A tyrosine juts from a helix of the target, UPF0102 protein TAO_0215 from Gammaproteobacteria, beside the exposed edge of a β-strand. It offers a binder both a ring to rest against and a hydroxyl for hydrogen bonding.

Target sequence: MKRETSYNKGRQAEHLARDYLQTQGLRLTQCNYRCYFGEIDLIMEDSKNLIFVEVRYRRNGRFGHAIESITATKRSRLITTAQHYLQQAKVGQNKPCRFDVVGVTLEPAGTYNIIWLQDAFRAD

Starting minibinder, 94 residues: MPRPTARLRDARFRQSHLTINGAARRLEVIYDLEIEDDRGRIIRDQLVVQANRDPATGEVTARIIDMDGDAARALDPAGKRELADRRRAILRKV

Backbone model:
Amino acid sequence: MKRETSYNKGRQAEHLARDYLQTQGLRLTQCNYRCYFGEIDLIMEDSKNLIFVEVRYRRNGRFGHAIESITATKRSRLITTAQHYLQQAKVGQNKPCRFDVVGVTLEPAGTYNIIWLQDAFRAD
Amino acid sequence: MPRPTARLRDARFRQSHLTINGAARRLEVIYDLEIEDDRGRIIRDQLVVQANRDPATGEVTARIIDMDGDAARALDPAGKRELADRRRAILRKV
Repeated sequence: MKRETSYNKGRQAEHLARDYLQTQGLRLTQCNYRCYFGEIDLIMEDSKNLIFVEVRYRRNGRFGHAIESITATKRSRLITTAQHYLQQAKVGQNKPCRFDVVGVTLEPAGTYNIIWLQDAFRAD
Repeated sequence: MPRPTARLRDARFRQSHLTINGAARRLEVIYDLEIEDDRGRIIRDQLVVQANRDPATGEVTARIIDMDGDAARALDPAGKRELADRRRAILRKV
């Protein structure tokens, strides 16, 4: 029987995050956007904002680690990647955008948690 | 007895925490609040609302589990209605 890898768990976490955000009223625009500068896990949208989402997964169930601050380097890559997306799509030239973080943890006995932090950091 | 009056300026969704254990679901939502007191000062507070879905019946209940009581008591009727609406809205999200 094949074991699930951490790569497969990361993809499962992205699916859980996407589904959760959709139940909360966001619409999926695109997933796994990639360019030279980096990757954005989920691009979501509501009536007011275009929302770039970083999904973080922790196998051992530690909440704090799943929602800890994004490093300055990672923030810079996410911002640059989002700017590239906006240029290519010419979408929402004046539409506000924001960056959210979703943390996914799995606890013993099949309990799992999804923590959504809106506006986790600002581009400017 | 004078009635303090404060106005809710904003209630912004900050964070949600969904816990799933089998059929049981708990959703906890944190709102950042801006409240203007009767002297025009802006007070920042938080509203924490928790909803639970009963695994046996599917019934959903919600309650406010944290908010600074002084600020909450000072809100005008429109502000109090907005908090009740936020409490009710979470029922549809769990």

That tyrosine is the target's Y20. Next to it, binder residues 13 to 21 form a strand that runs along target residues 111 to 118, joined by backbone hydrogen bonds. Each round edits the current lead, the best design so far. All structures and binding effects here are computed, and none has been tested experimentally.

## Round 1: Position 13

The edit is F to I at position 13, where the binder's phenylalanine lies against target W116 and Q118. Predicted affinity rises, and this variant becomes the current lead.

I13 touches only Q118, and binder H17 loses contact with target F63. A compact hydrophobic side chain may fit this end of the strand better.

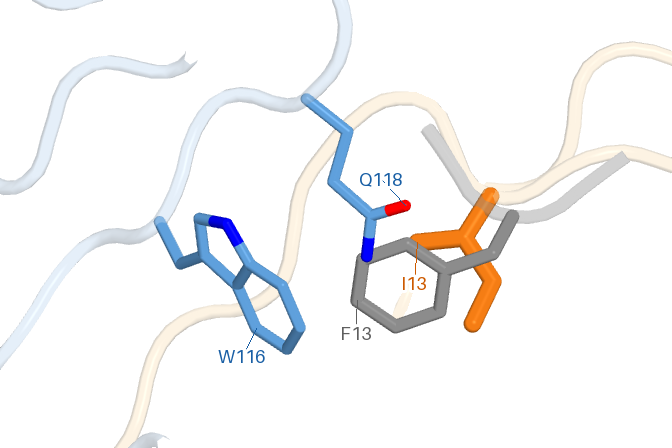
F to I at position 13, with the old side chain in gray, the new one in orange, and target W116 and Q118 in blue. Only one of the repeated predictions is pictured each time, with dashes for its possible hydrogen bonds; the text counts only contacts that most of the models share.

## Round 2: Positions 13, 14 and 16

This round combines I to Y at position 13, R to F at 14 and S to M at 16. I13 touches target Q118, R14 lies against L117, and S16 hydrogen-bonds to Y20. The result is expected to be a far inferior binder.

It cannot be placed reliably on the target. Added bulk may disrupt strand pairing, though no single edit can be blamed.

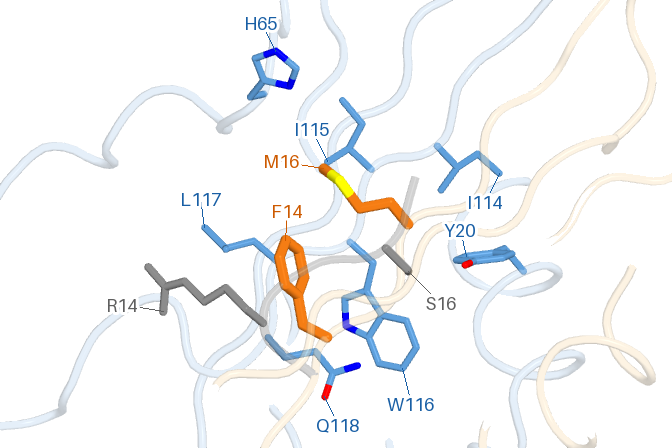
R to F at 14 and S to M at 16, overlaid on the earlier pose, with target Y20, W116, L117 and Q118.

## Round 3: Position 14

R to Y at position 14 replaces an arginine that touches target L117 and pairs with the backbone of Q118. Against the current lead, predicted binding is worse.

The binding pose becomes uncertain. Perhaps a rigid ring is awkward where the target's strand turns into a loop.

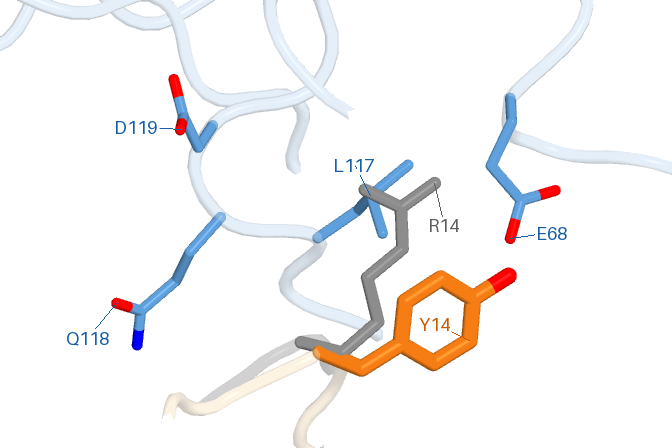
R to Y at 14, with target E68, L117, Q118 and D119.

## Round 4: Positions 14, 16 and 20

The edits are R to K at position 14, S to L at 16 and I to L at 20, whose old side chains meet target L117, Y20 and Y112 respectively. Given these changes, expected binding is greatly diminished.

No dependable pose emerges. Leucine in place of the small serine is the biggest chemical change, but its effect is not isolated.

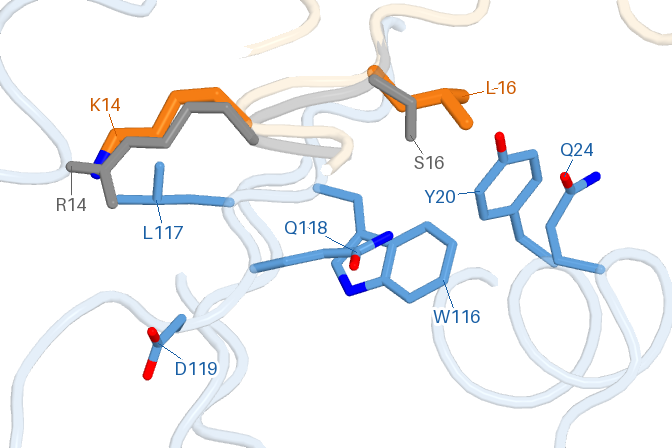
S to L at 16 and R to K at 14, with target Y20, W116, L117 and Q118.

## Round 5: Position 18

L to H at position 18 changes a side chain nestled against target Y20 and I114. The edit tightens modelled binding and is carried forward.

H18 hydrogen-bonds to Y20, while binder S16 stops doing so. It keeps the backbone bond to I114 but not the packing, and binder I20 now reaches Y20. A polar ring plausibly suits the tyrosine by engaging both its ring and its hydroxyl.

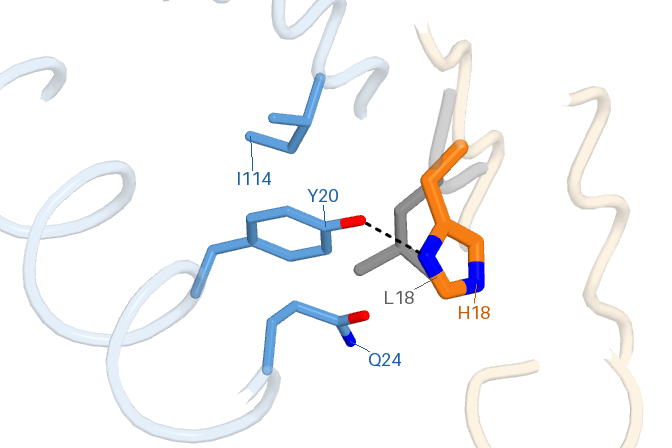
L to H at 18, with target Y20, Q24 and I114.

## Round 6: Position 87

R to A at position 87 trims a residue in the binder's second helix that has no lasting contact with the target. Predicted recognition is far poorer than in the current lead.

The variant has no trustworthy pose, and the contacts do not explain why.

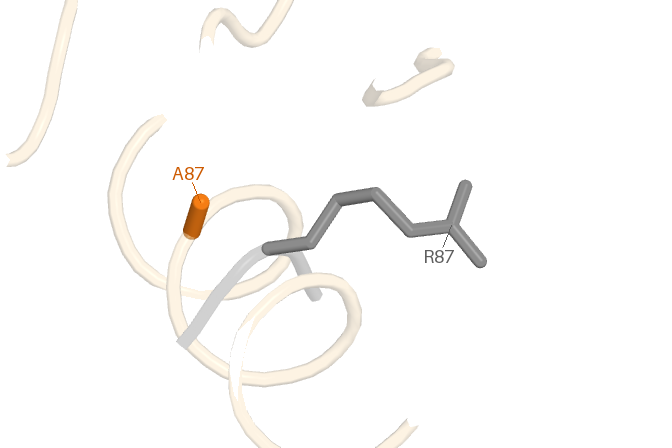
R to A at 87, overlaid on the earlier pose, with no target residue near enough to draw.

## Round 7: Positions 18 and 50

H to L at position 18 comes with Q to E at 50. H18 bonds to target Y20, while Q50, on the binder's third strand, makes no regular contact. Computed affinity falls.

L18 still touches Y20, but the hydrogen bond passes back to binder S16, and I20 loses the tyrosine. Undoing round 5 could account for this, although E50 may contribute.

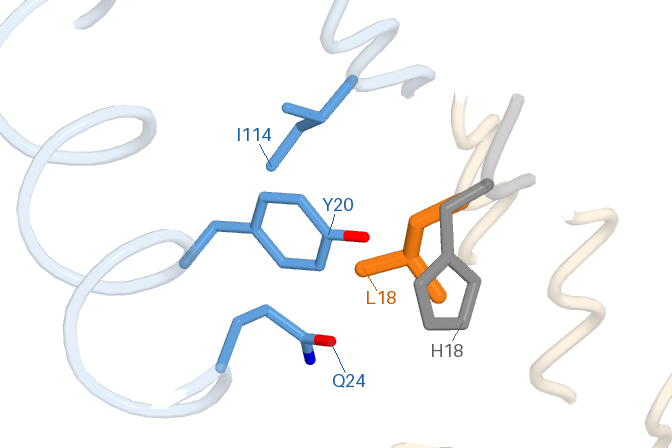
H to L at 18, with target Y20, Q24 and I114.

## Round 8: Position 15

Q to I at position 15 alters a strand residue resting on target I115. The prediction is a much inferior binder.

Its position on the target is unresolved. Pairing isoleucines sounds attractive, but this spot may need glutamine's flexibility or polar tip.

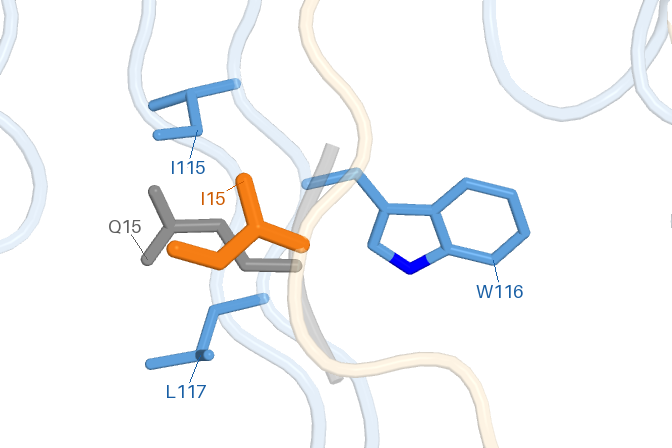
Q to I at 15, with target I115, W116 and L117.

## Round 9: Positions 18 and 87

H to L at position 18 is paired with R to A at 87. H18 engages target Y20, and R87 has no stable partner on the target. Modelled binding compares very poorly with the current lead's.

As in round 6, which shares A87, there is no reliable pose to interpret.

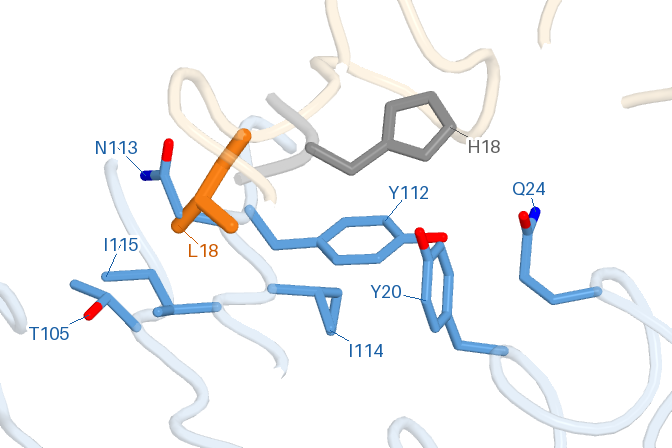
H to L at 18, overlaid on the earlier pose, with target residues including Y20, Q24 and I114.

## Round 10: Positions 18, 21 and 87

H to L at position 18 and R to A at 87 are joined by N to D at 21. N21 touches and hydrogen-bonds to target T111, H18 bonds to Y20, and R87 lacks a steady contact. Expected binding is improved, and all three edits enter the current lead.

D21 keeps the T111 contacts, and L18 fits against Y20 and I114. Binder R14 gains a bond to the Q118 backbone, H17 settles against N113 and V94 meets Y20, while binder I20 and K93 lose a Y20 contact and a Q24 bond respectively.

Only D21 separates this variant from round 9, so it earns the credit in this background. Its negative charge may help, since its own contacts are unchanged.

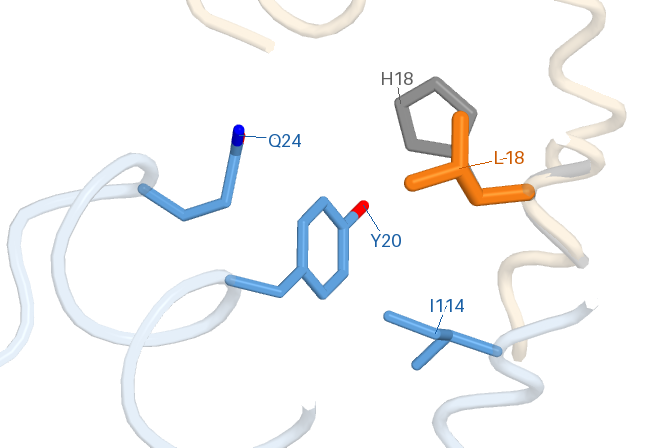
H to L at 18, with target Y20, Q24 and I114.

## Round 11: Positions 13 and 27

I to G at position 13 removes a side chain touching target Q118, and L to W at 27 enlarges a second-strand residue that grazes Y20. Together they sharply loosen predicted binding.

G13 makes a backbone bond to Q118, and W27 touches and hydrogen-bonds to Y20. However, binder R14 loses L117 and D119, and V94 moves from Y20 to T23. Glycine may slacken the strand, or tryptophan may crowd its neighbors.

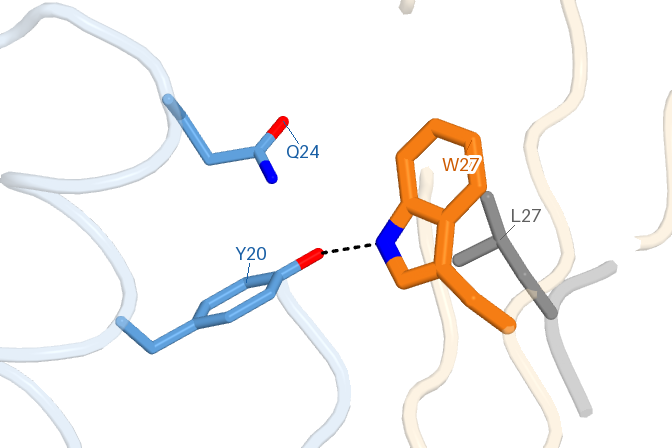
L to W at 27, with target Y20 and Q24.

## Round 12: Position 16

S to M at position 16 changes a residue whose backbone pairs with target W116. Modelled recognition is much poorer than in the current lead.

M16 keeps that bond and adds packing against W116, while binder H17 loses its packing against N113. Despite the added contact, a long side chain seems to fit badly here.

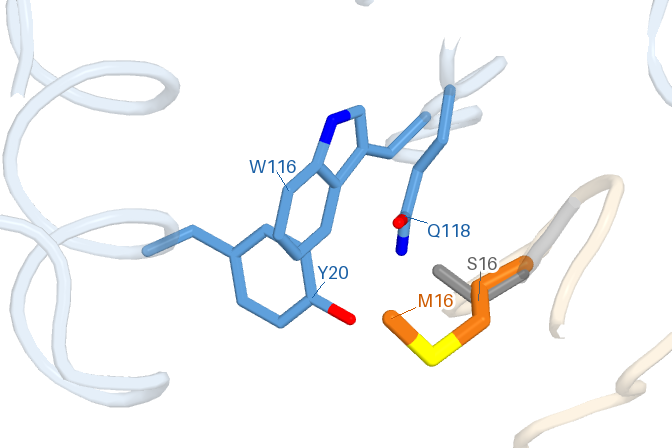
S to M at 16, with target Y20, W116 and Q118.

## Round 13: Positions 15 and 18

The edits are Q to H at position 15, which touches target I115, and L to F at 18, which touches Y20 and I114. Predicted affinity drops steeply.

F18 retains leucine's partners, but H15 switches to L117, and binder R14 loses its side-chain bonds to the target loop. Either ring could be nudging the strand out of place.

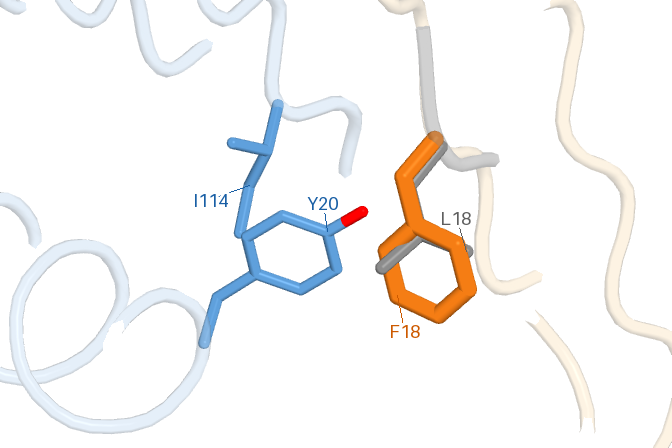
L to F at 18, with target Y20 and I114.

## Round 14: Position 13

I to T at position 13 puts a hydroxyl on the residue beside target Q118. The variant is expected to be an inferior binder.

T13 still touches Q118, and binder S16 regains its bond to Y20. Threonine branches like isoleucine, so the loss may reflect reduced hydrophobic surface.

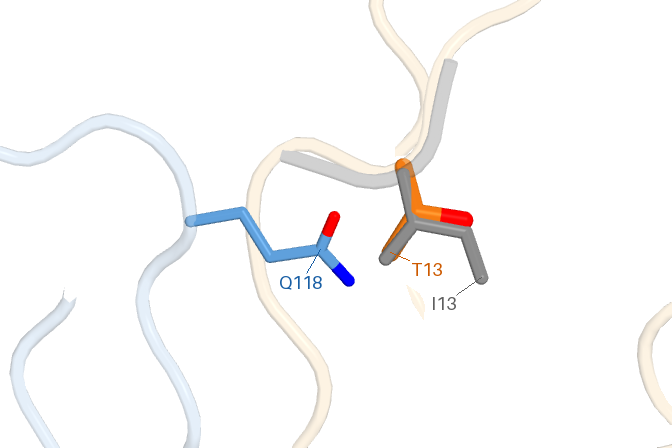
I to T at 13, with target Q118.

## Round 15: Positions 14 and 18

R to E at position 14 accompanies L to V at 18. The arginine side chain touches target L117 and bonds to the backbones of Q118 and D119, while the leucine spans Y20 and I114. Computed binding is far worse than the current lead's.

The pose shifts. E14 keeps only its backbone pairing, and V18 loses its packing against I114. Glutamate may be repelled by D119, and valine may be too short.

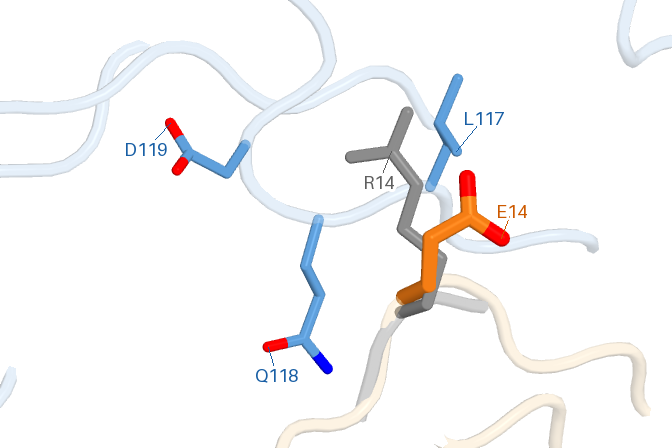
R to E at 14, with target L117, Q118 and D119.

## Round 16: Positions 30 and 90

This round makes I to R at position 30 and I to A at 90. I30, on the second strand, has no persistent target contact. I90, on the second helix, leans on target Q24 and bonds to it through the backbone. Expected binding improves, and both edits are kept.

A90 retains only the hydrogen bond, and R30 finds no steady partner. Binder S16 bonds to Y20 again, and K93 meets T23. Alanine may let the helix settle differently, but the two edits cannot be separated.

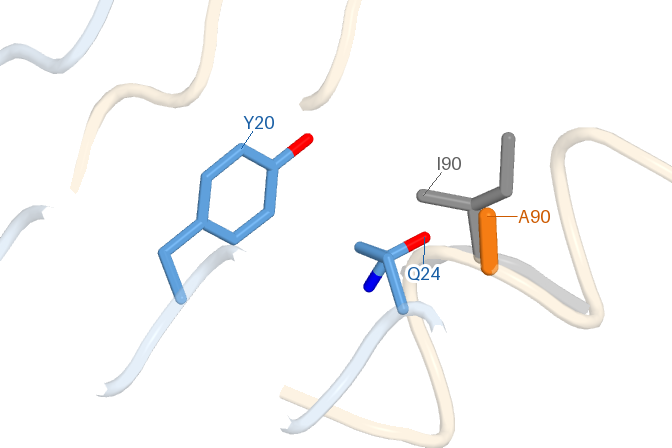
I to A at 90, with target Y20 and Q24.

## Round 17: Position 14

R to S at position 14 shortens the side chain that reaches target L117, Q118 and D119. The edit roughly preserves predicted binding, and the current lead keeps R14.

S14 holds only the backbone bond to Q118, while binder Q15 picks up L117. Arginine's extra contacts appear dispensable, perhaps because its neighbor compensates.

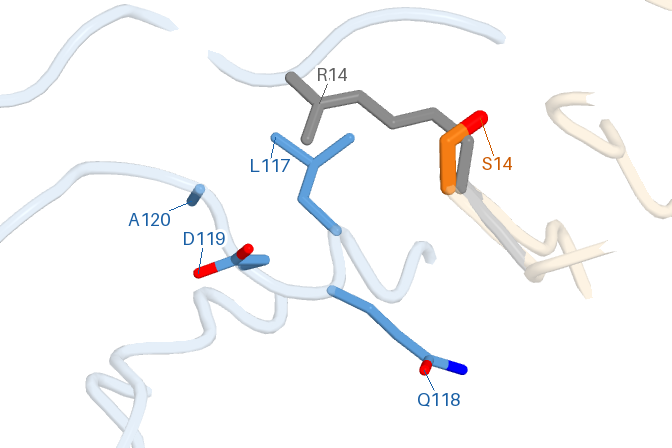
R to S at 14, with target L117, Q118, D119 and A120.

## Round 18: Positions 18 and 94

L to Y at position 18 and V to W at 94 enlarge residues that both touch target Y20, with L18 also meeting I114. Predicted recognition is far poorer than in the current lead.

Y18 keeps those partners, and W94, at the binder's tip, spreads across target D19, Y20 and T23. The contacts show no clear cause, though crowding around Y20 is possible.

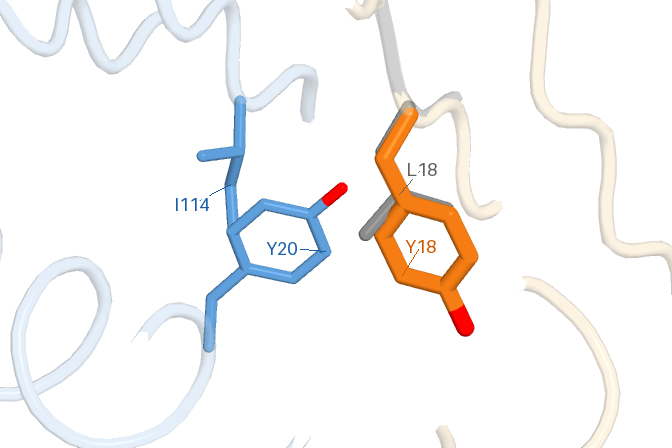
L to Y at 18, with target Y20 and I114.

## Round 19: Position 27

L to V at position 27 shrinks a side chain that only brushes target Y20. Modelled affinity holds about steady, and the edit is not retained.

V27 is similarly peripheral, which probably explains the lack of effect.

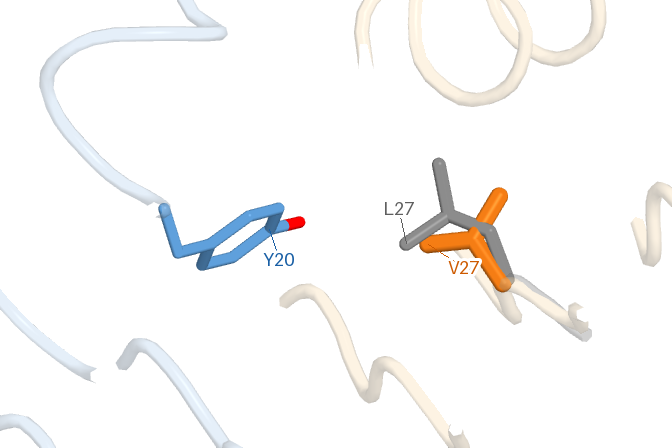
L to V at 27, with target Y20.

## What this target wants

The best design overall comes from round 16 and is predicted to bind far better than the start. It carries F to I at position 13, N to D at 21, I to R at 30, R to A at 87 and I to A at 90.

Final sequence: MPRPTARLRDARIRQSHLTIDGAARRLEVRYDLEIEDDRGRIIRDQLVVQANRDPATGEVTARIIDMDGDAARALDPAGKRELADRARAALRKV

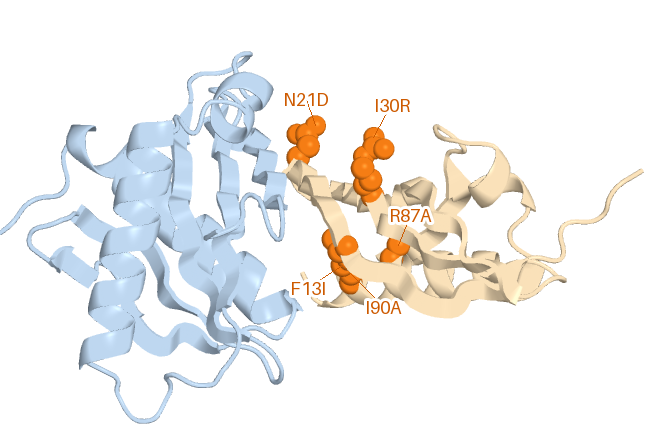
The final complex, with the target in pale blue, the binder in pale orange, and side chains that differ from the start as orange spheres.

The predictions favor a binder strand whose positions 14, 16, 18 and 20 pair with the backbones of target Q118, W116, I114 and Y112. Along it, they prefer compact, hydrophobic isoleucine at 13, glutamine at 15, a small serine at 16 and aspartate at 21, beside target T111. Position 14 accepts arginine or serine. Position 18 faces target Y20: histidine beats leucine in one background, while the best design uses leucine alongside D21. Binder H17 and T19, never varied, hydrogen-bond to target N113, and binder A90, K93 and V94 meet the target's helix.

The predictions mostly argue against added bulk. They disfavor tyrosine at 14, isoleucine at 15 and methionine at 16, as well as combinations that put large aromatics around target Y20, glycine at 13 or glutamate at 14. Alanine at 87 fares badly in the variants lacking D21, so even a residue outside the interface must be judged in context.